Client: The target is a PemK/MazF family toxin of a type II toxin-antitoxin system from Betaproteobacteria: MYEAGSIVLIPFPFSDLSSSKRRPVLMLTTADARNDFIAMPLTSKPQPSPSLALTAGPLPEGGHLPLASWIKTDTAFSLSTTQVIKTLGRISEENRIYCVQQFCRYLRQGR
The starting nanobody, numbered sequentially along its chain, is: QVQLQESGGGLVQAGSSLRLACAATGSTSSVNYVGWYRQAPGKQRGMVAIISSDGDTDYADSVKGRFTISRDNAKNTVYLQMNSLKPEDTATYYCHANRMRRFRRIYMETNYWGQGTQVTVSS

A model of the two together, with the target as the first chain:
């Protein structure tokens, strides 16, 4: 099952991404009735604010993150679970809420 | 819109080969990748092989070395060459196109599917 806070791999990173064929994304929501969810991309390149840094290694709610990563908390994807290749693990509920709050703060600025 | 039409499925013996074709029509702007997904009864639909607009490919581990995806841009057609077929390859195979549009920080995915073609591999 794909739970909110899961980090999953999707095919072919979009736009100015690395040569990696698979990109990790953070599920901000679980899948809806149409199997769609809202996600944020992860990158191995250090990111300025707004972002959330994750260390490599065990994840709080299970699984393993192979590389230190940054969640881009000003960027959102609408994706289908049919595109998910595998689940890497799951972050804490506190960090998921932080990411949602950062995106909302970004939107409130109106820029 | 993108319309996808599959062909080439059938019933074959284990060890045989099949070649699937997927013809695309309609607007193909912003298509990120095209390829093949499959679904066996009681299973989730899963990626088999995909090819990006830049020609990069990706494969499910279960088909690496046996299946090859290729594209003929002149015909707007994507092919899946399936060699050394096994009974576990039995599934409905769907052609798939992924369109990704970007509006500033928001990425919107649209997925297009063909009607599916049955591949049955008997032992």
């Amino acid at each position: 099952m794909y739970e909110a806070g899961s980090i999953v791999l999707i095919p072919f990173p979009f736009s100015d991404l690395s040569s990696s064929k698979r990109r990790p994304v953070l599920m901000l929501t679980t899948a809806d009735a149409r199997n769609d969810f809202i996600a944020m991309p992860l990158t191995s390149k250090p990111q300025p604010s707004p972002s959330l840094a994750l260390t490599a290694g065990p994840l709080p709610e299970g699984g393993h993150l192979p590389l230190a990563s940054w969640i881009k908390t000003d960027t959102a994807f609408s994706l289908s679970t049919t595109q998910v290749i595998k689940t890497l693990g799951r972050i804490s509920e506190e960090n998921r809420i932080y990411c949602v709050q950062q995106f909302c703060r970004y939107l409130r600025q109106g820029r | 819109q993108v319309q996808l039409q599959e062909s080439g499925g059938g019933l074959v013996q284990a060890g045989s080969s099949l070649r699937l074709a997927c013809a695309a029509t309609g607007s193909t702007s912003s298509v990120n990748y095209v390829g093949w997904y499959r679904q066996a009864p009681g299973k989730q639909r899963g990626m088999v092989a995909i090819i990006s607009s830049d020609g990069d490919t990706d494969y499910a581990d279960s088909v690496k070395g046996r299946f090859t995806i290729s594209r003929d841009n002149a015909k707007n057609t994507v092919y899946l060459q399936m060699n050394s077929l096994k009974p576990e390859d039995t599934a409905t195979y769907y052609c798939h196109a992924n369109r990704m549009r970007r509006f500033r920080r928001i990425y919107m995915e649209t997925n297009y599917w063909g009607q599916g073609t049955q591949v049955t591999v008997s032992s």

Consultant: All structures and binding effects here are model predictions, with nothing measured in the laboratory.

Client: The first trial is Y33F+Y107I. In CDR1, Y33 lies against target P11 and F12 and hydrogen-bonds to Q83. In CDR3, Y107 rests on target F14, T75 and F77 and pairs its backbone with A76 and S78.

Consultant: The calculation strongly disfavors it, and no reliable binding geometry emerges. Losing the hydroxyl at 33 or the ring at 107 could be responsible.

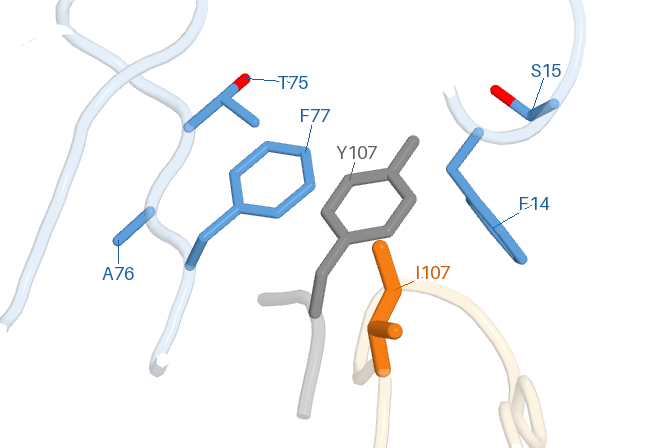
Y107I overlaid on the earlier pose near target F14, T75 and F77, with the old side chain gray, the new one orange and target residues blue. Each close-up shows one of several predicted models, with close polar atoms joined by dashes; the text counts only contacts that most of the models share.

Client: What about N98T+Y107S? N98, in CDR3, only grazes target Q83, while Y107 covers the patch around target F14.

Consultant: This is also heavily disfavored, with the complex left uncertain. Serine probably cannot cover those aromatic rings, though N98T may contribute.

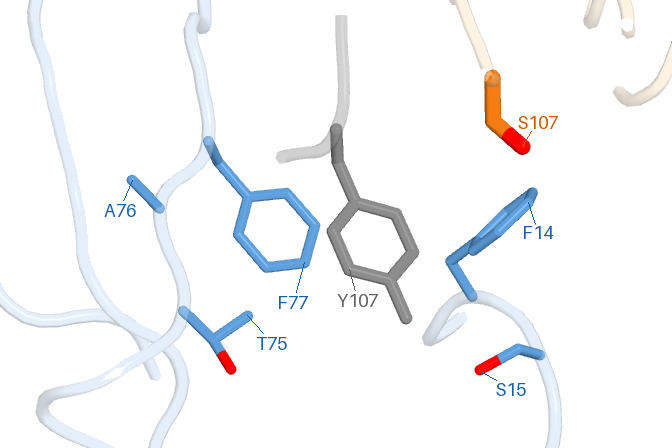
Y107S overlaid on the earlier pose beside target F14, T75 and F77.

Client: Next is D58E. In CDR2, D58 touches target F12, K21 and R22, forming a salt bridge with R22.

Consultant: It is strongly disfavored and cannot be placed with confidence. Glutamate keeps the charge, so its extra length may fit poorly.

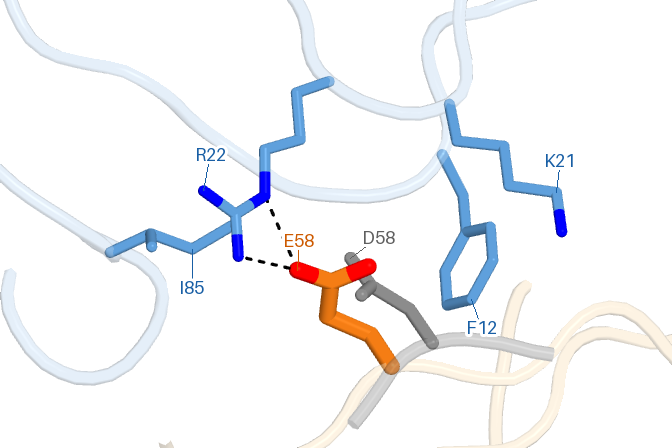
D58E beside target F12, K21 and R22.

Client: And N32S, where the CDR1 asparagine just brushes target F12?

Consultant: The calculation disfavors it, though less severely, and the pose is unreliable. So faint a contact does not explain the loss.

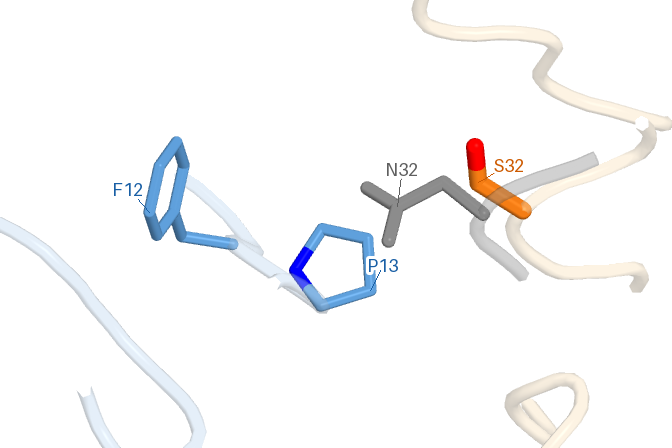
N32S near target F12 and P13.

Client: How does D58N fare, replacing the aspartate paired with target R22?

Consultant: It is disfavored by a wide margin, with no dependable pose. Asparagine keeps the shape but drops the charge, presumably losing the salt bridge with nothing in return.

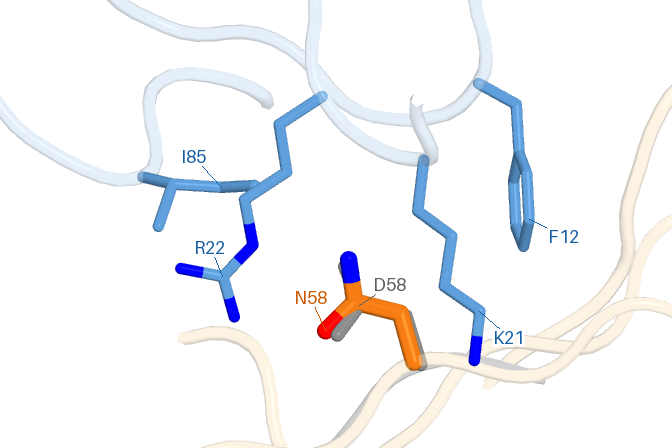
D58N overlaid on the earlier pose by target F12, K21 and R22.

Client: Consider R102F+I106H in CDR3. R102 leans on target F14, and I106 on target F103.

Consultant: The pair is strongly disfavored, and its placement is unclear. Histidine may be too polar for F103, or phenylalanine awkward beside F14; the trial cannot separate them.

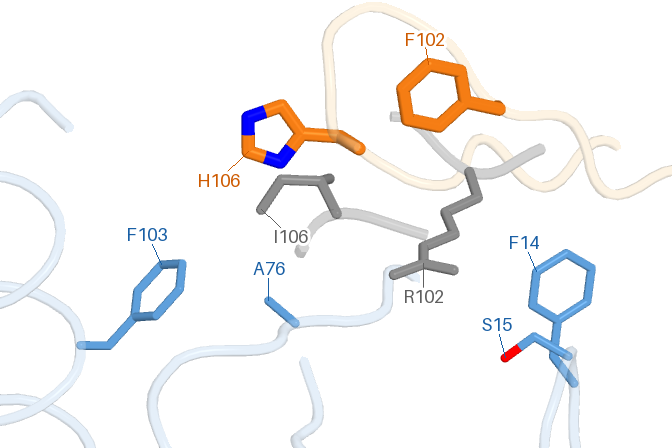
R102F+I106H overlaid on the earlier pose near target F14 and F103.

Client: Then comes Y33R+T57I. Y33 sits on target P11 and F12, and T57 in CDR2 makes a backbone hydrogen bond to target K21.

Consultant: The calculation weighs heavily against it and finds no convincing arrangement. Isoleucine could keep a backbone bond, so I suspect the charge introduced against a nonpolar patch.

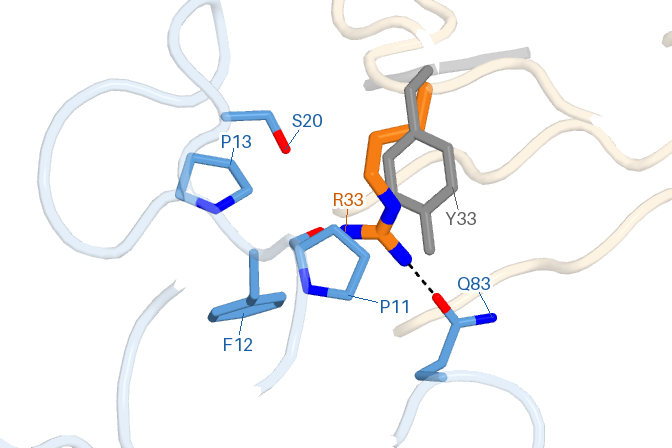
Y33R beside target P11, F12 and Q83.

Client: What of N98I+M100A? N98 skims target Q83, while M100 in CDR3 nestles against target F14 and F77.

Consultant: It is sharply disfavored, with no trustworthy pose. Alanine may leave a gap by the rings, although isoleucine at 98 could also disturb the loop.

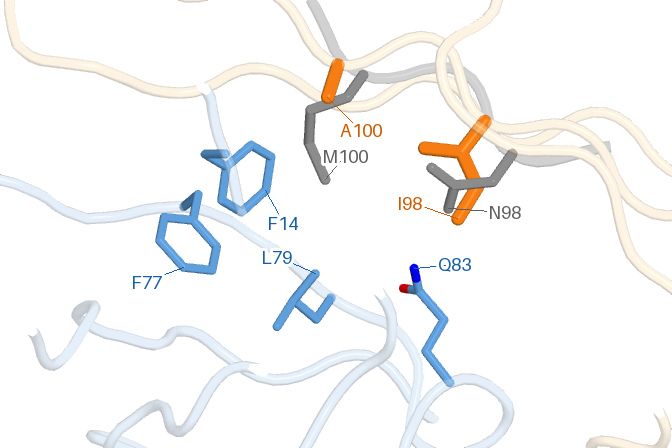
N98I+M100A near target F14, F77 and Q83.

Client: Take R105V+N111H in CDR3. R105 forms a salt bridge with target D74, touches target Y106 and pairs its backbone with A76. N111 lightly touches target S80 and Q83.

Consultant: The calculation strongly disfavors this and leaves the docking unresolved. Valine cannot form the salt bridge, a plausible cost, but the histidine is not cleared.

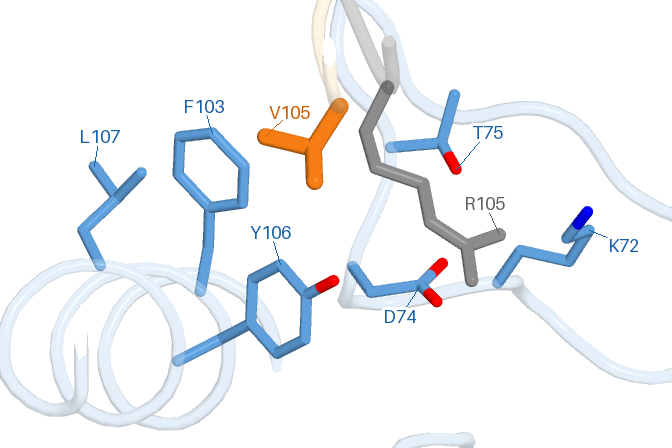
R105V beside target D74, T75 and Y106.

Client: And M100Y+E109M? M100 contacts target F14 and F77. E109, in CDR3, touches target L79 and hydrogen-bonds to the backbones of S78 and S80.

Consultant: These mutations are heavily disfavored, and the pose is doubtful. Tyrosine might crowd the rings, while methionine is a poor hydrogen-bond partner.

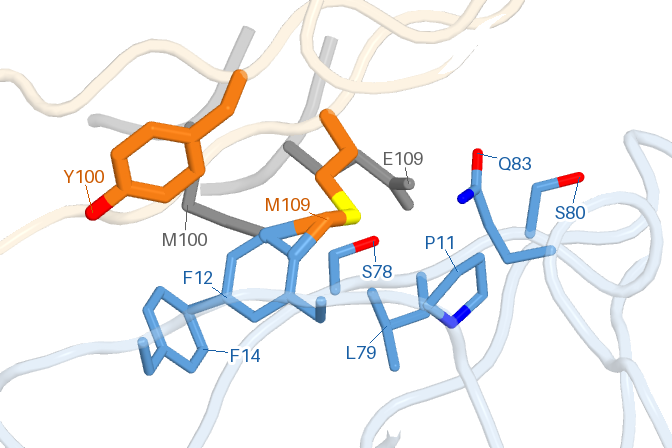
M100Y+E109M among target F14, L79, S80 and Q83.

Client: What does Y107E do alone, replacing the ring against target F14, T75 and F77?

Consultant: It is strongly disfavored, yielding no credible complex. This isolates position 107 and, alongside the isoleucine and serine variants, suggests the patch wants a broad aromatic side chain.

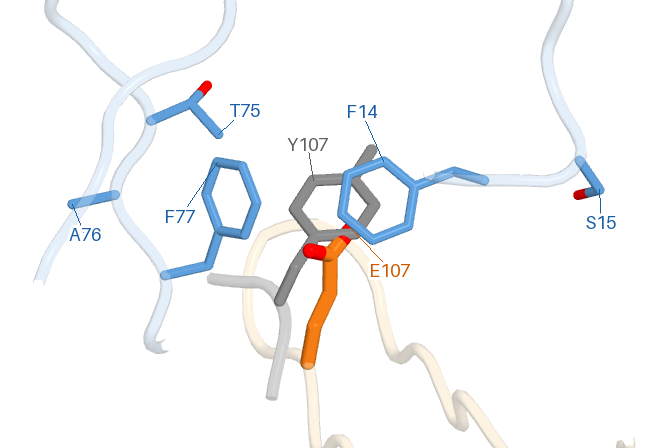
Y107E beside target F14, T75 and F77.

Client: Next is Y33F+I50W+R105K. Y33 and the CDR2 residue I50 both rest on target P11 and F12, and R105 pairs with target D74.

Consultant: The calculation comes down hard against it, with no settled placement. Lysine keeps the charge, so tryptophan's bulk or the missing tyrosine hydroxyl seems the likelier cause.

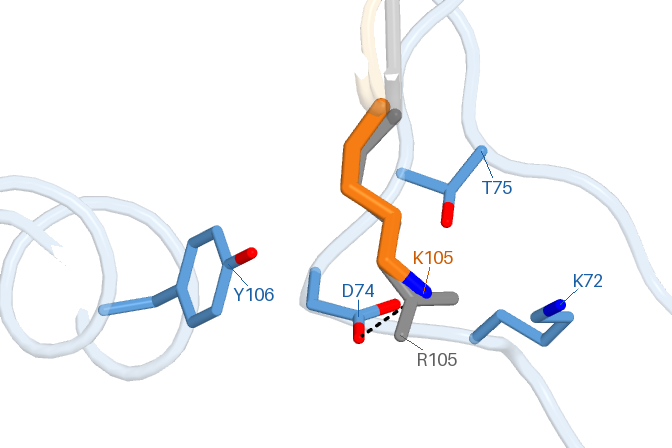
R105K near target D74, T75 and Y106.

Client: How about E109H? The glutamate touches target L79 and bonds to the backbones of S78 and S80.

Consultant: This is favored by the calculation and becomes the working design. H109 keeps the S78 backbone pairing, fits against target P13, L79 and Q83, and hydrogen-bonds to Q83 and the P13 backbone. Binder W113 now touches target T82. Meanwhile binder Y33 and Y37 lose their bonds to Q83, and M100 leaves target F14. A ring that both fills space and hydrogen-bonds probably outweighs those losses.

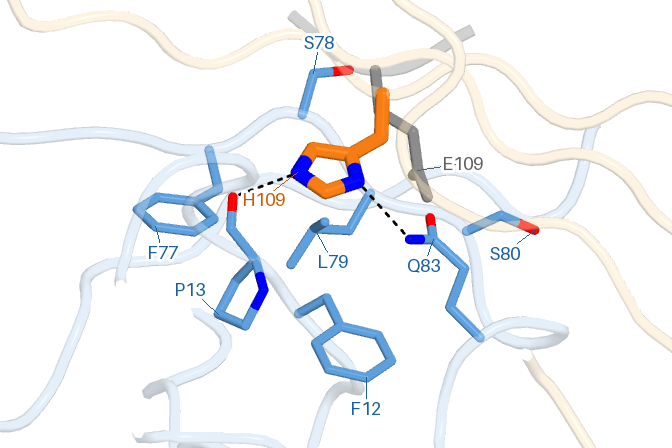
E109H among target P13, S78, L79 and Q83.

Client: On that working design, what about D58R+R104Y+N111E? D58 pairs with target R22. R104 in CDR3 bonds to the backbone of target R111, and binder N111 now hydrogen-bonds to target Q83.

Consultant: It is strongly disfavored, and the geometry becomes uncertain. Arginine at 58 may be repelled by target K21 and R22, but the other mutations also alter hydrogen-bonding residues.

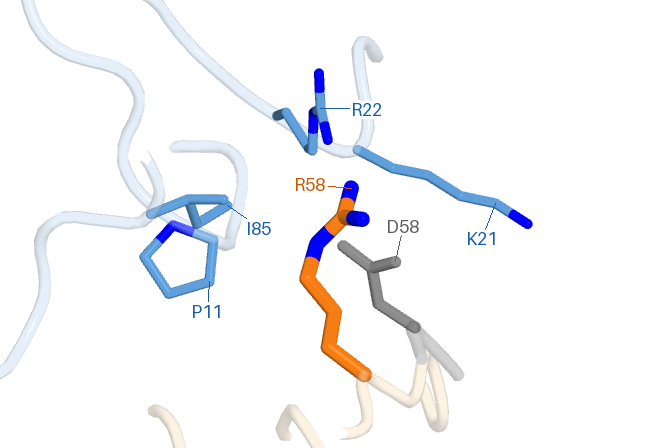
D58R near target P11, K21 and R22.

Client: And N32T+Y33R+N111G? N32 now bonds to the backbone of target F12 and touches S15. Y33 rests on target P11 and F12, and N111 bonds to target Q83.

Consultant: The calculation disfavors it by a large margin, offering no firm pose. Arginine again faces a nonpolar patch and both asparagine amides disappear, any of which could matter.

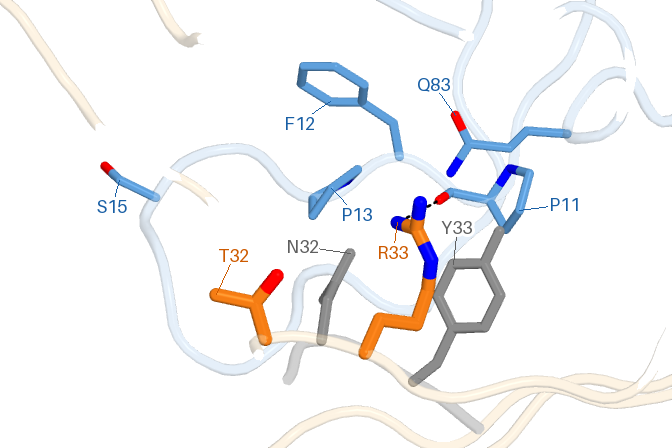
N32T+Y33R near target P11, F12 and S15.

Client: Consider N32D+H109E. N32 bonds to the backbone of target F12, and H109 engages target P13, S78, L79 and Q83.

Consultant: It is heavily disfavored. D32 has no lasting target contact, and E109 keeps only L79 and a bond to the S80 backbone. Binder H96 regains a bond to target Q83 and M100 returns to target F14, evidently without compensating. Undoing the histidine likely accounts for part of the loss, and aspartate cannot donate a hydrogen bond as asparagine can.

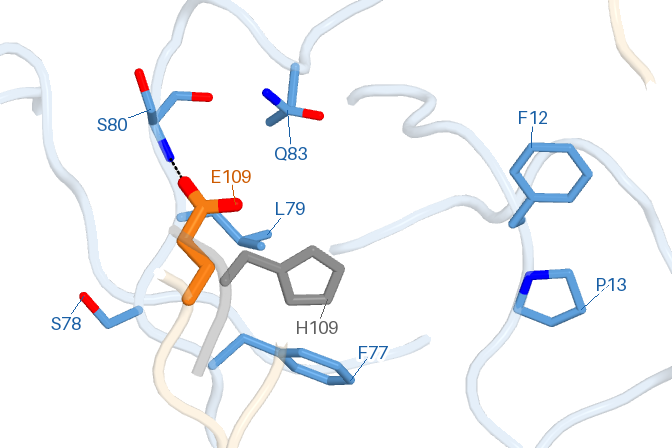
H109E among target P13, L79, S80 and Q83.

Client: What happens with D58I+R105K? D58 forms its salt bridge with target R22. R105 forms one with target D74, touches T75 and pairs its backbone with A76.

Consultant: The calculation favors the pair, and both join H109 in the working design. I58 gives up the salt bridge but lies against target P11, F12, K21 and R22. K105 keeps its bonds to D74 and A76. Binder D56 picks up target K21, while Y59 loses its backbone bond to R22. Nonpolar packing may repay the lost charge in a way asparagine could not, although neither mutation is isolated and H109 has changed the setting.

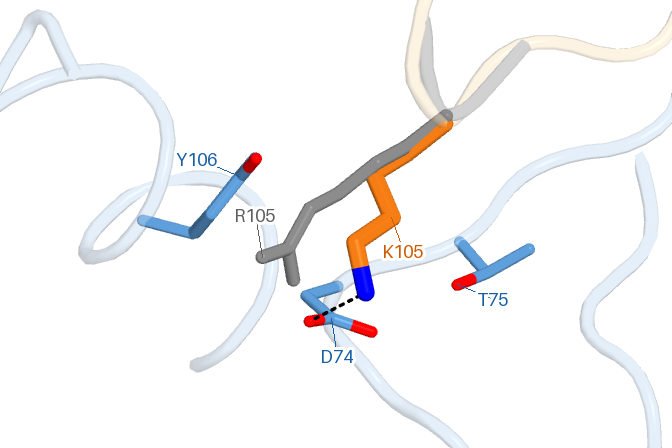
R105K beside target D74, T75 and Y106.

Client: And V34Y+S53R+R99I, in CDR1, CDR2 and CDR3 respectively? None of the old residues touches the target consistently.

Consultant: This is favored by the calculation, and all are carried forward. The new residues make no stable target contact either, and I58 slips off target P11. The contacts do not explain the gain; an effect on loop shape is only a guess.

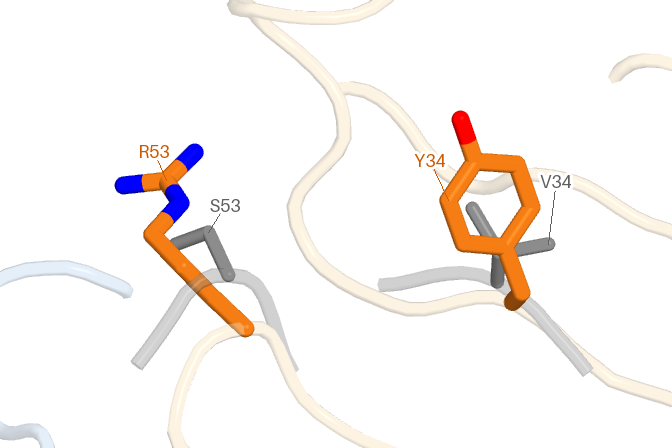
V34Y+S53R, with no target residue close enough to draw.

Client: Which design comes out best overall?

Consultant: The one carrying V34Y+S53R+D58I+R99I+R105K+E109H. The calculation strongly favors it over the start and predicts its interface with confidence: QVQLQESGGGLVQAGSSLRLACAATGSTSSVNYYGWYRQAPGKQRGMVAIISRDGDTIYADSVKGRFTISRDNAKNTVYLQMNSLKPEDTATYYCHANIMRRFRKIYMHTNYWGQGTQVTVSS

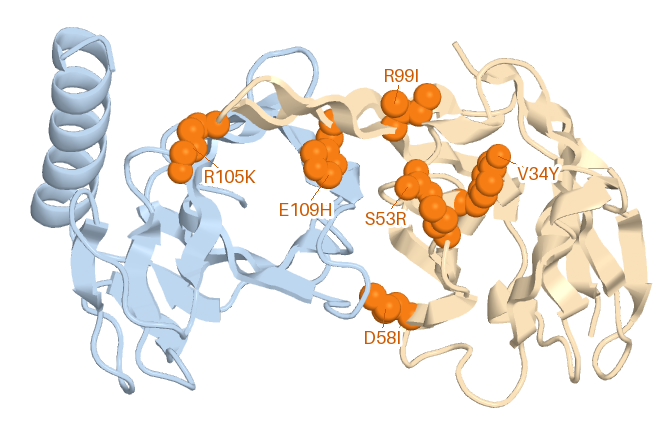
The whole final complex, with the target pale blue, the binder pale orange and side chains that differ from the start as orange spheres.

Client: So what does this target want from a binder?

Consultant: The predictions favor a CDR3 that pairs its backbone with target A76 and S78. Along it, they prefer a positive side chain at 105 for target D74, tyrosine at 107 over target F14 and F77, and histidine rather than glutamate at 109, between target P13, L79 and Q83. Binder R104 and N111 add hydrogen bonds, and framework Y37 and W113 meet target T82.

Around target P11 and F12, the favored design keeps Y33 and I50 for nonpolar cover and N32 for a bond to the F12 backbone. Position 58 seems to need either aspartate's short salt bridge to target R22 or isoleucine's packing, the latter seen only alongside K105 and H109.

The clearest things to avoid, each disfavored alone, are glutamate at 107, glutamate or asparagine at 58, and serine at 32. Arginine at 33 or 58, tryptophan at 50, valine at 105, and isoleucine or serine at 107 are also suspect, though each is disfavored only in combination with other mutations.